# Mutating an antibody Fv against a Paenibacillus receiver domain protein

The target is the cyclic-phosphate processing Receiver domain-containing protein from Paenibacillus.

Target sequence: MINVYLDDFRPCPAGFVLAKNAEECILLLEGEQIGILSLDFDLGWGQPTGLHVVQAMVEKGLYPQEVFLHTSSPSGKMQMYQLLLRHAPEHVRLHNGPMAG

Starting Fv, with heavy (HC) and light (LC) chains each numbered sequentially: VH: EVQLVQSGAEVKKPGASVKVSCKASGYDFTKLFTHWVRQAPGQGLEWIGGIVPHRGLTKYRQKFQGRVTMTADTSTSTVYMELSSLRSEDTAVYYCARDELVPTSRLFTNIFDVWGQGTLVTVSS VL: DVQVTQSPSSLSASVGDRVTITCRSSQSLSDDDTFIFLSWYLHKPGKAPQLLIYEASTRASGVPDRFSGSGSGTDFTLTISSLQPEDFATYYCMQIRNLELTFGQGTKVEIK

The two are predicted to dock like this:
Amino acid sequence: MINVYLDDFRPCPAGFVLAKNAEECILLLEGEQIGILSLDFDLGWGQPTGLHVVQAMVEKGLYPQEVFLHTSSPSGKMQMYQLLLRHAPEHVRLHNGPMAG
Amino acid sequence: EVQLVQSGAEVKKPGASVKVSCKASGYDFTKLFTHWVRQAPGQGLEWIGGIVPHRGLTKYRQKFQGRVTMTADTSTSTVYMELSSLRSEDTAVYYCARDELVPTSRLFTNIFDVWGQGTLVTVSS
Amino acid sequence: DVQVTQSPSSLSASVGDRVTITCRSSQSLSDDDTFIFLSWYLHKPGKAPQLLIYEASTRASGVPDRFSGSGSGTDFTLTISSLQPEDFATYYCMQIRNLELTFGQGTKVEIK
């Protein structure tokens, strides 16, 4: 089981695997069991966003045990959080914000 | 037909509690937010909170935190809103509303397309 | 908390008049103009609220063409191009940023 941090810019927290874009994050969801997934929304100009990852999670039925949203984008956070609230299985822990510390 | 049907009018004393029901039909209510909105006499519309039955997750406006509880019974397709420690200013018509996600050009947005008929709650000594 | 303030709080008008209602938000309700957190509702006494406009300018199903919405950022407008007898009601803007809903105080449109 691994922990994944989706971000194109910020340093990856200790003990996390970095995904630099949506495609890498989706491949990790497909190939690994994930404990904590922490999502950013903006992943660079012209790139698929963190919402693309959430849409893939819903479409494929692939979920981590716990999701955090570390984006500063109000609309991006709301978009990702709402899809997860409505579609993620009850056992998936959801947070409308970043990991503490 | 998609509809929300609410319980009947209530008269309560200050300090009591009230529990209003909202029965959904014609759609899978477990995966949608159901919100509660009230209107006191001479006042505007005021959001109280919402629930997603599938997860049992609630979100309450801060001013009601500690006094409101929202629950759902999936076997009867019914959402409940319970408001405790009632005061005269809680006299209002209480509405439930379905929160449906609709696509936009790039994302999606929320609409409250289906509403219950309203439940008058009167708090008087 | 995002605050929304409507203007005017009430107005008197005749059938056939053009009516304009404004809604101003304490924070932007449009991120990069790709998503707009603002909608408009109509409310008559004894009836449930009715959705008119969502995402600032999109008419809901069944809403007549005389209703239109515009705006972005902090300033939004609802226009009724030719007021009809059934349009005498109270109108509310609503914002939904962060799933925290706030209604404007309402604009009562009364018969002159």

All structures and outcomes here are computed rather than measured, so real binding may differ.

## Step 1: HC Asn110→Gly; LC Phe37→Met, Arg97→Ser, Asn98→Ser

Problem: What do smaller side chains in CDR-H3, L1 and L3 do?

Solution: They are predicted to bind far worse, so the start remains the working design. HC Asn110 originally hydrogen-bonds to target Gln82, and LC Phe37 rests against target Ser75 and Met78; the other two contribute little contact. The variant cannot be placed reliably, leaving its contacts unknown.

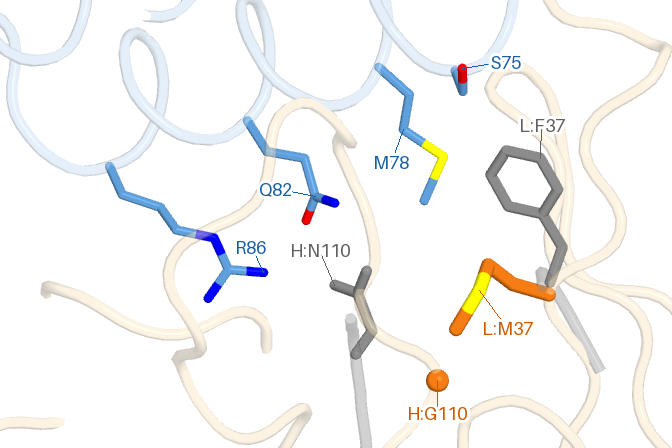
LC Phe37→Met and HC Asn110→Gly overlaid on the earlier pose, with old side chains gray, new ones orange, and target Ser75, Met78, Gln82 and Arg86 blue. Only one of the repeated predictions is pictured each time, with dashes for its possible hydrogen bonds; only those that persist from model to model count as bonds in the text.

## Step 2: LC Phe35→Val

Problem: Does this CDR-L1 position need an aromatic ring?

Solution: Predicted binding is essentially unchanged. Phenylalanine grazes target Ser75 and Gln79, and valine only Gln79, so the ring probably adds little here. New contacts elsewhere, from HC Lys31 and His54, bring no net benefit, and the mutation is not kept.

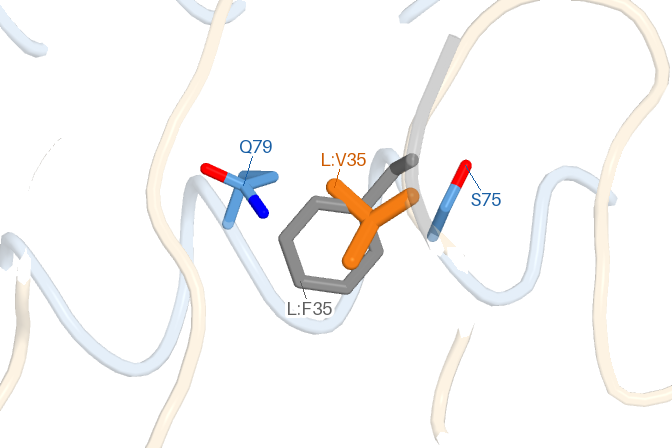
LC Phe35→Val beside target Ser75 and Gln79.

## Step 3: HC Arg55→Gly; LC Phe35→Met, Asn98→Ser

Problem: How does glycine in CDR-H2 fare alongside two LC mutations?

Solution: The result is a large predicted loss, with no dependable pose. In the working design, HC Arg55 lies against target Leu85, Glu90 and Leu94 and hydrogen-bonds to the backbone of target Ala88, Pro89 and Val92. Glycine has no side chain to do this, a plausible cause, though three residues change together.

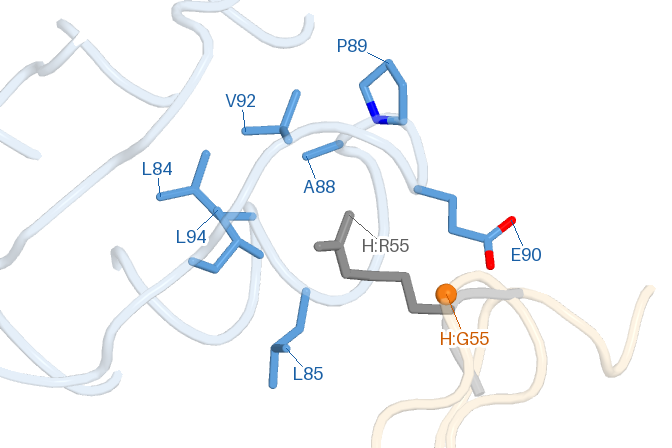
HC Arg55→Gly overlaid on the earlier pose, near target Leu85, Ala88, Pro89 and Val92.

## Step 4: HC Arg55→Ile

Problem: Can a hydrophobic side chain serve at the same position?

Solution: Isoleucine is computed to be strongly unfavorable, and its contacts are unresolved. It could in principle pack against target Leu85, but its side chain donates no hydrogen bonds. This suggests that the target loop's backbone carbonyls need a polar partner.

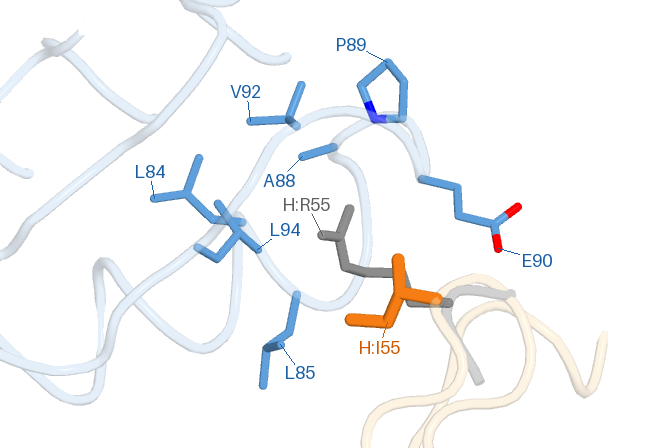
HC Arg55→Ile superimposed on the earlier pose, near target Leu85, Pro89 and Leu94.

## Step 5: HC Phe33→Tyr, Leu107→Lys, Phe108→Trp

Problem: What comes of larger aromatics and a positive charge across CDR-H1 and H3?

Solution: The variant is predicted to bind much worse and has no convincing placement. Beforehand, HC Phe33 contacts target Leu85, HC Leu107 meets target Gln79, and HC Phe108 covers target Gln79 and Leu83. Extra bulk or charge may fit poorly against this helix.

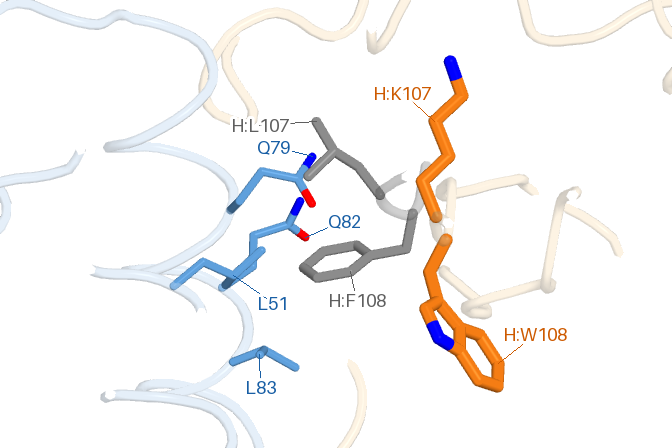
HC Phe108→Trp and Leu107→Lys overlaid on the earlier pose, near target Leu51, Gln79 and Leu83.

## Step 6: HC Arg55→Lys

Problem: Can lysine stand in for arginine in CDR-H2?

Solution: The swap brings a large predicted loss, without a reliable pose. Lysine keeps the charge, but arginine's broad guanidinium group can bridge several carbonyls. Together with step 4, this points to hydrogen-bond geometry as the likely requirement.

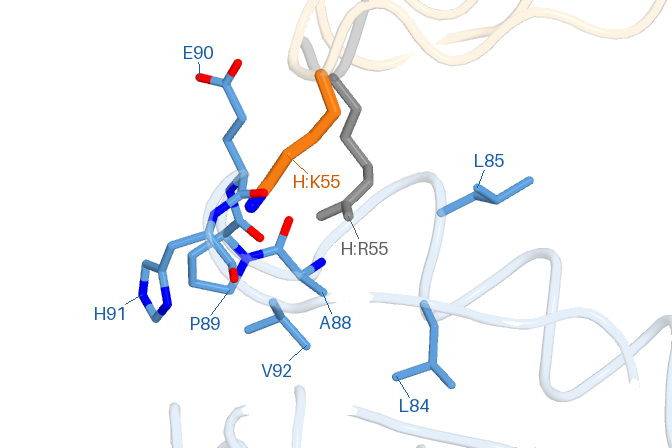
HC Arg55→Lys placed on the earlier pose, near target Ala88, Pro89, Glu90 and Val92.

## Step 7: HC Asn110→Thr

Problem: Are two small polar residues interchangeable in CDR-H3?

Solution: Threonine is predicted to bind far worse, and the complex becomes uncertain. Asparagine's amide hydrogen-bonds to target Gln82. The shorter, branched threonine may miss that partner or distort the loop.

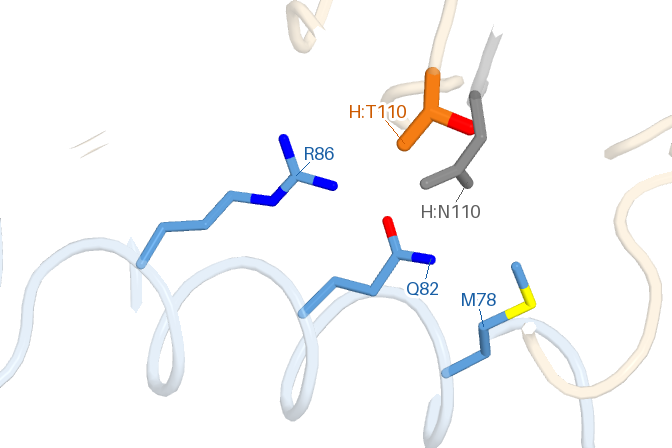
HC Asn110→Thr with target Met78, Gln82 and Arg86.

## Step 8: HC Phe33→Asp, Phe108→His; LC Asp31→Leu

Problem: What if CDR-H1 and H3 become more polar, and L1 less so?

Solution: This is computed to be highly unfavorable. The mutations replace phenylalanines that contact target Leu83 and Leu85, and remove the LC Asp31 carboxylate that hydrogen-bonds to target Ser75. Any of these could matter, and no trustworthy structure separates them.

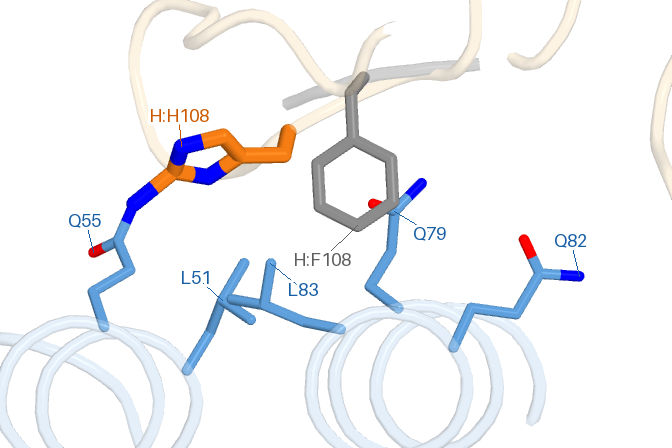
HC Phe108→His among target Leu51, Gln55, Gln79 and Leu83.

## Step 9: HC Val52→Leu, His54→Lys; LC Phe37→Ala

Problem: What follows from lengthening two CDR-H2 side chains and trimming one in L1?

Solution: The combination is predicted to bind better and becomes the working design. HC Leu52 packs against target Leu85, which valine only brushed. HC Lys54 keeps histidine's hydrogen bond to the target Ala88 backbone and adds contact with target Arg86 and His87. LC Ala37 gives up the ring's contacts with target Ser75 and Met78.

Nearby, HC Arg55 gains a hydrogen bond to the target Leu85 backbone, HC Leu101 reaches target Leu83, and HC Phe108 shifts its packing from target Gln79 to Gln55. Closer coverage of the helix end may outweigh the lost ring, though no mutation is tested alone.

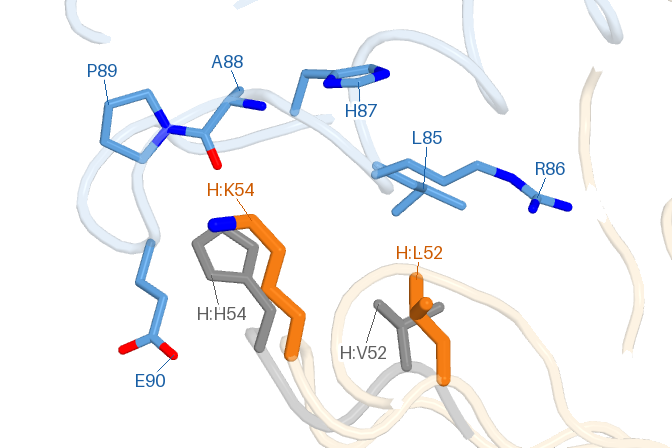
HC His54→Lys and Val52→Leu beside target Leu85, Arg86, His87 and Ala88.

## Step 10: HC Leu32→Lys, Asp99→Trp; LC Asp31→Phe

Problem: Can aromatics replace aspartates in CDR-H3 and L1, with lysine added in H1?

Solution: The predicted loss is large, and no pose is well supported. Tryptophan cannot form HC Asp99's salt bridge with target Arg86, and the new lysine may repel that arginine. Phenylalanine likewise lacks the polar group LC Asp31 offers target Ser73 and Ser75.

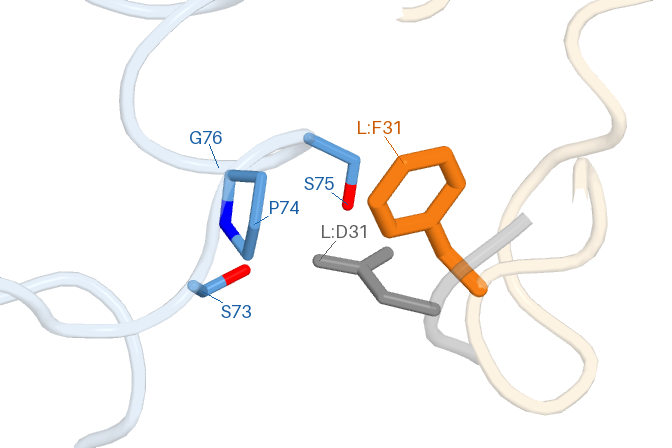
LC Asp31→Phe overlaid on the earlier pose, near target Ser73, Pro74 and Ser75.

## Step 11: HC Lys31→Ser, Phe33→Pro, Asp99→Glu, Leu107→Trp

Problem: How does reshaping CDR-H1 combine with larger residues in H3?

Solution: The variant is predicted to bind far worse. HC Glu99 keeps the salt bridge to target Arg86, which HC Pro33 now packs against and HC Ser31 still skims. HC Trp107 adds target Leu51 to leucine's contacts.

However, HC Asp99's backbone hydrogen bond disappears, HC Leu101 leaves target Leu83, and LC Asp31 loses part of its hold on target Ser75. These losses may outweigh the new packing.

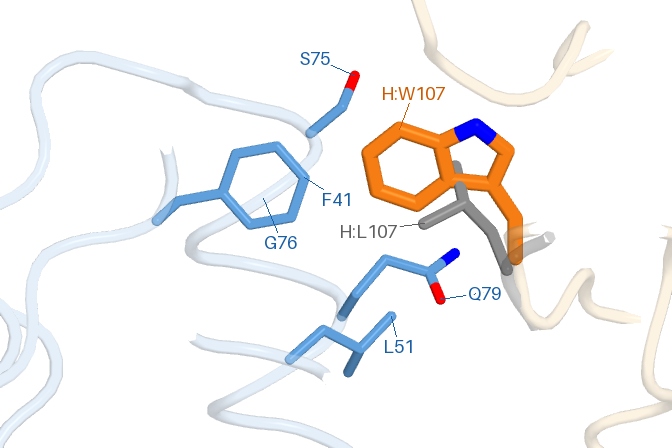
HC Leu107→Trp with target Phe41, Leu51 and Gln79.

## Step 12: HC Leu32→Gln, Phe33→Glu, Asp99→Trp; LC Phe35→Tyr

Problem: What about a more polar CDR-H1 with new aromatics in H3 and L1?

Solution: The set is computed to be very unfavorable, leaving the binding mode undefined. HC Leu32 and Phe33 only graze target Arg86, while LC Phe35 lies against target Ser75 and Gln79. As in step 10, removing the HC Asp99 salt bridge is a suspect.

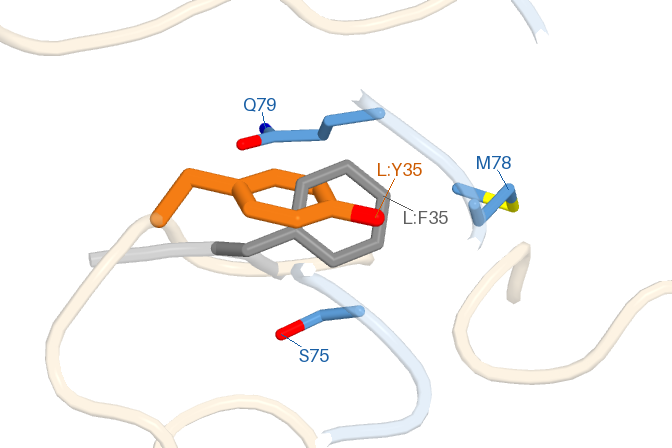
LC Phe35→Tyr near target Ser75, Met78 and Gln79.

## Step 13: HC Arg55→Trp, Phe108→Thr; LC Asp31→Asn, Asp32→His

Problem: What happens with fewer charges in CDR-H2 and L1 and a smaller residue in H3?

Solution: A large predicted loss follows, with no credible pose. Tryptophan is unlikely to reproduce HC Arg55's backbone bonds, and threonine offers less surface to target Gln55 and Leu83. The LC mutations also alter the chemistry beside target Ser75, so the cause may be shared.

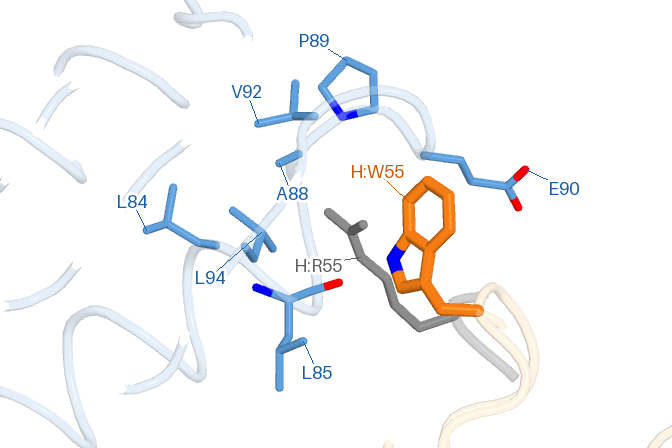
HC Arg55→Trp superimposed on the earlier pose, near target Leu85, Ala88, Pro89 and Val92.

## Step 14: HC Phe33→Trp, Lys54→Thr, Arg55→Thr, Leu57→Gly

Problem: Does a bigger CDR-H1 ring pair well with shorter H2 side chains?

Solution: This design is predicted to bind much worse, and its interface cannot be read reliably. HC Lys54, Arg55 and Leu57 together grip target Leu85 through Pro89. Their short replacements probably cannot span that stretch.

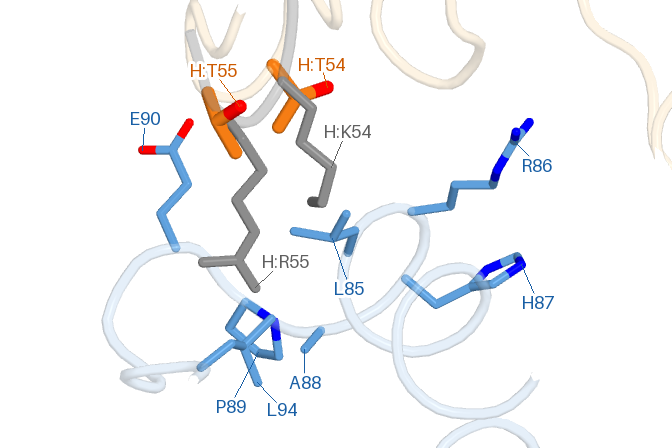
HC Arg55→Thr and Lys54→Thr overlaid on the earlier pose, near target Leu85, Arg86, His87 and Ala88.

## Step 15: HC Leu101→Ala; LC Ile96→Arg, Leu99→Phe

Problem: How do the two CDR3 loops respond to replacing aliphatic residues?

Solution: The mutations are computed to be strongly unfavorable, with no settled pose. The originals line a target helix: HC Leu101 against Gln82, Leu83 and Arg86, LC Ile96 against Met78, and LC Leu99 against Tyr81 and Gln82. A cavity, a buried charge or a crowded ring could each spoil that fit.

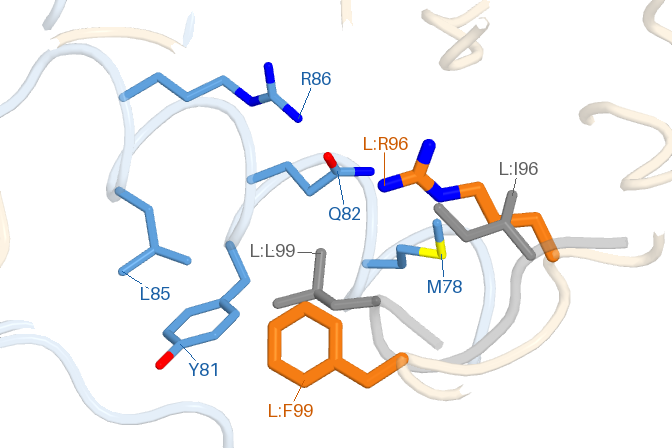
LC Leu99→Phe and Ile96→Arg placed on the earlier pose, near target Met78, Tyr81 and Gln82.

## Step 16: HC Lys31→Arg, Leu52→Thr, Asn110→Asp; LC Phe35→Tyr

Problem: What do polar replacements across the HC loops and CDR-L1 do?

Solution: They produce a large predicted loss. HC Arg31 reaches target His87, and LC Tyr35 trades target Gln79 for Met78. HC Asp110 forms a salt bridge with target Arg86 in place of the hydrogen bond to target Gln82.

Meanwhile, HC Thr52 scarcely reaches target Leu85, and HC Lys54, Arg55 and Leu101 each lose a contact gained in step 9. The extra salt bridge apparently cannot compensate.

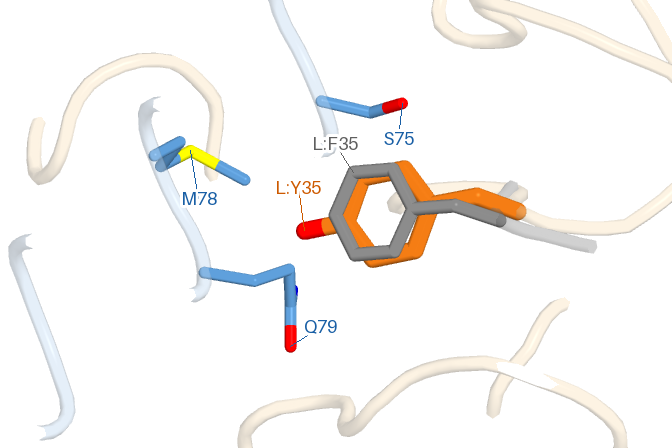
LC Phe35→Tyr alongside target Ser75, Met78 and Gln79.

## Step 17: HC Leu32→Asp

Problem: Does a negative charge suit this CDR-H1 position?

Solution: Aspartate gives a predicted gain and joins the working design. Leucine only grazed target Arg86, whereas aspartate forms a salt bridge with it, alongside HC Asp99. A guanidinium group can engage more than one carboxylate, which likely explains the benefit even as LC Phe35 loses its packing against target Gln79.

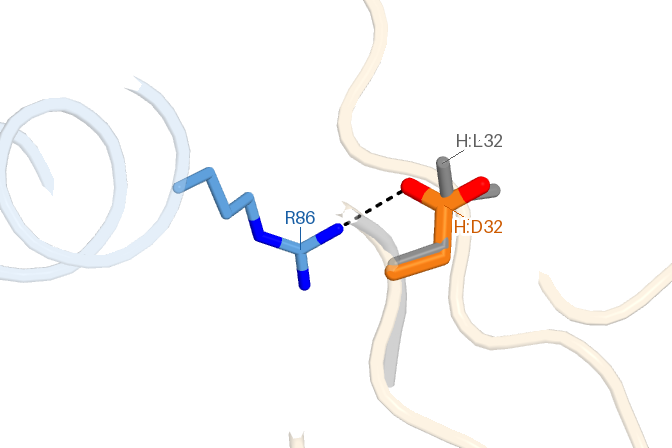
HC Leu32→Asp beside target Arg86.

## Step 18: HC Leu107→Gly, Phe108→Tyr; LC Phe35→Val, Asn98→Phe

Problem: What does redistributing bulk among CDR-H3, L1 and L3 do?

Solution: It is computed to be favorable, and all four mutations are kept. HC Gly107 gives up packing against target Phe41 and Gln79, while HC Tyr108 retains phenylalanine's contacts and adds target Leu51. LC Val35 hydrogen-bonds through its backbone to target Ser75, where the ring used to pack, and rests against target Gln79. LC Phe98 lightly touches target Met78, where asparagine had no steady partner. HC Arg55 exchanges a backbone bond to target Val92 for one to Leu84.

The smaller residues may let the loops settle closer. No single mutation can take the credit, and LC Phe35→Val alone was neutral in the starting design.

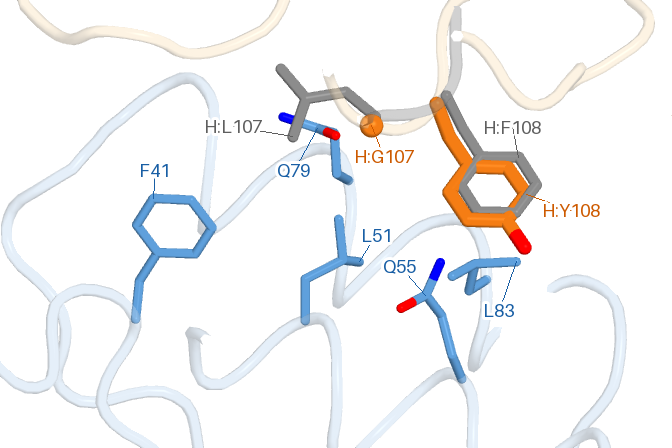
HC Phe108→Tyr and Leu107→Gly among target Phe41, Leu51, Gln55, Gln79 and Leu83.

## The final design

The best design of the series carries the mutations of steps 9, 17 and 18. It is predicted to bind far better than the start, with a confidently modelled interface.

Final sequence: VH: EVQLVQSGAEVKKPGASVKVSCKASGYDFTKDFTHWVRQAPGQGLEWIGGILPKRGLTKYRQKFQGRVTMTADTSTSTVYMELSSLRSEDTAVYYCARDELVPTSRGYTNIFDVWGQGTLVTVSS VL: DVQVTQSPSSLSASVGDRVTITCRSSQSLSDDDTVIALSWYLHKPGKAPQLLIYEASTRASGVPDRFSGSGSGTDFTLTISSLQPEDFATYYCMQIRFLELTFGQGTKVEIK

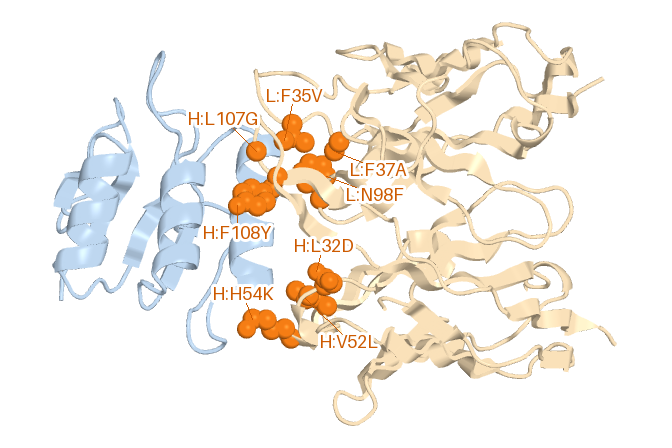
The final complex, with the target pale blue, the binder pale orange and side chains that differ from the start as orange spheres.

## What this target wants from a binder

The predictions favor a binder that follows the target helix through Met78 to His87 and holds the loop beyond it. Arginine at HC 55 supplies hydrogen bonds to the target backbone, and neither lysine nor isoleucine substitutes. Aspartates at HC 32 and 99 pair with target Arg86, while asparagine at HC 110 meets target Gln82.

Around these polar anchors, the favored packing is mostly aliphatic: HC Leu52 and Leu57 on target Leu85, HC Leu101 on target Leu83, LC Ile96 on target Met78, and LC Leu99 on target Tyr81. Lysine at HC 54, tyrosine at HC 108 and smaller residues at HC 107 and LC 35 are also favored, though only as parts of combinations.

The predictions argue against replacing HC Arg55 or Asn110 and, less directly, against disturbing HC Asp99 or thinning the packing on target Leu83 and Leu85. New contacts seem to help only when that core stays in place.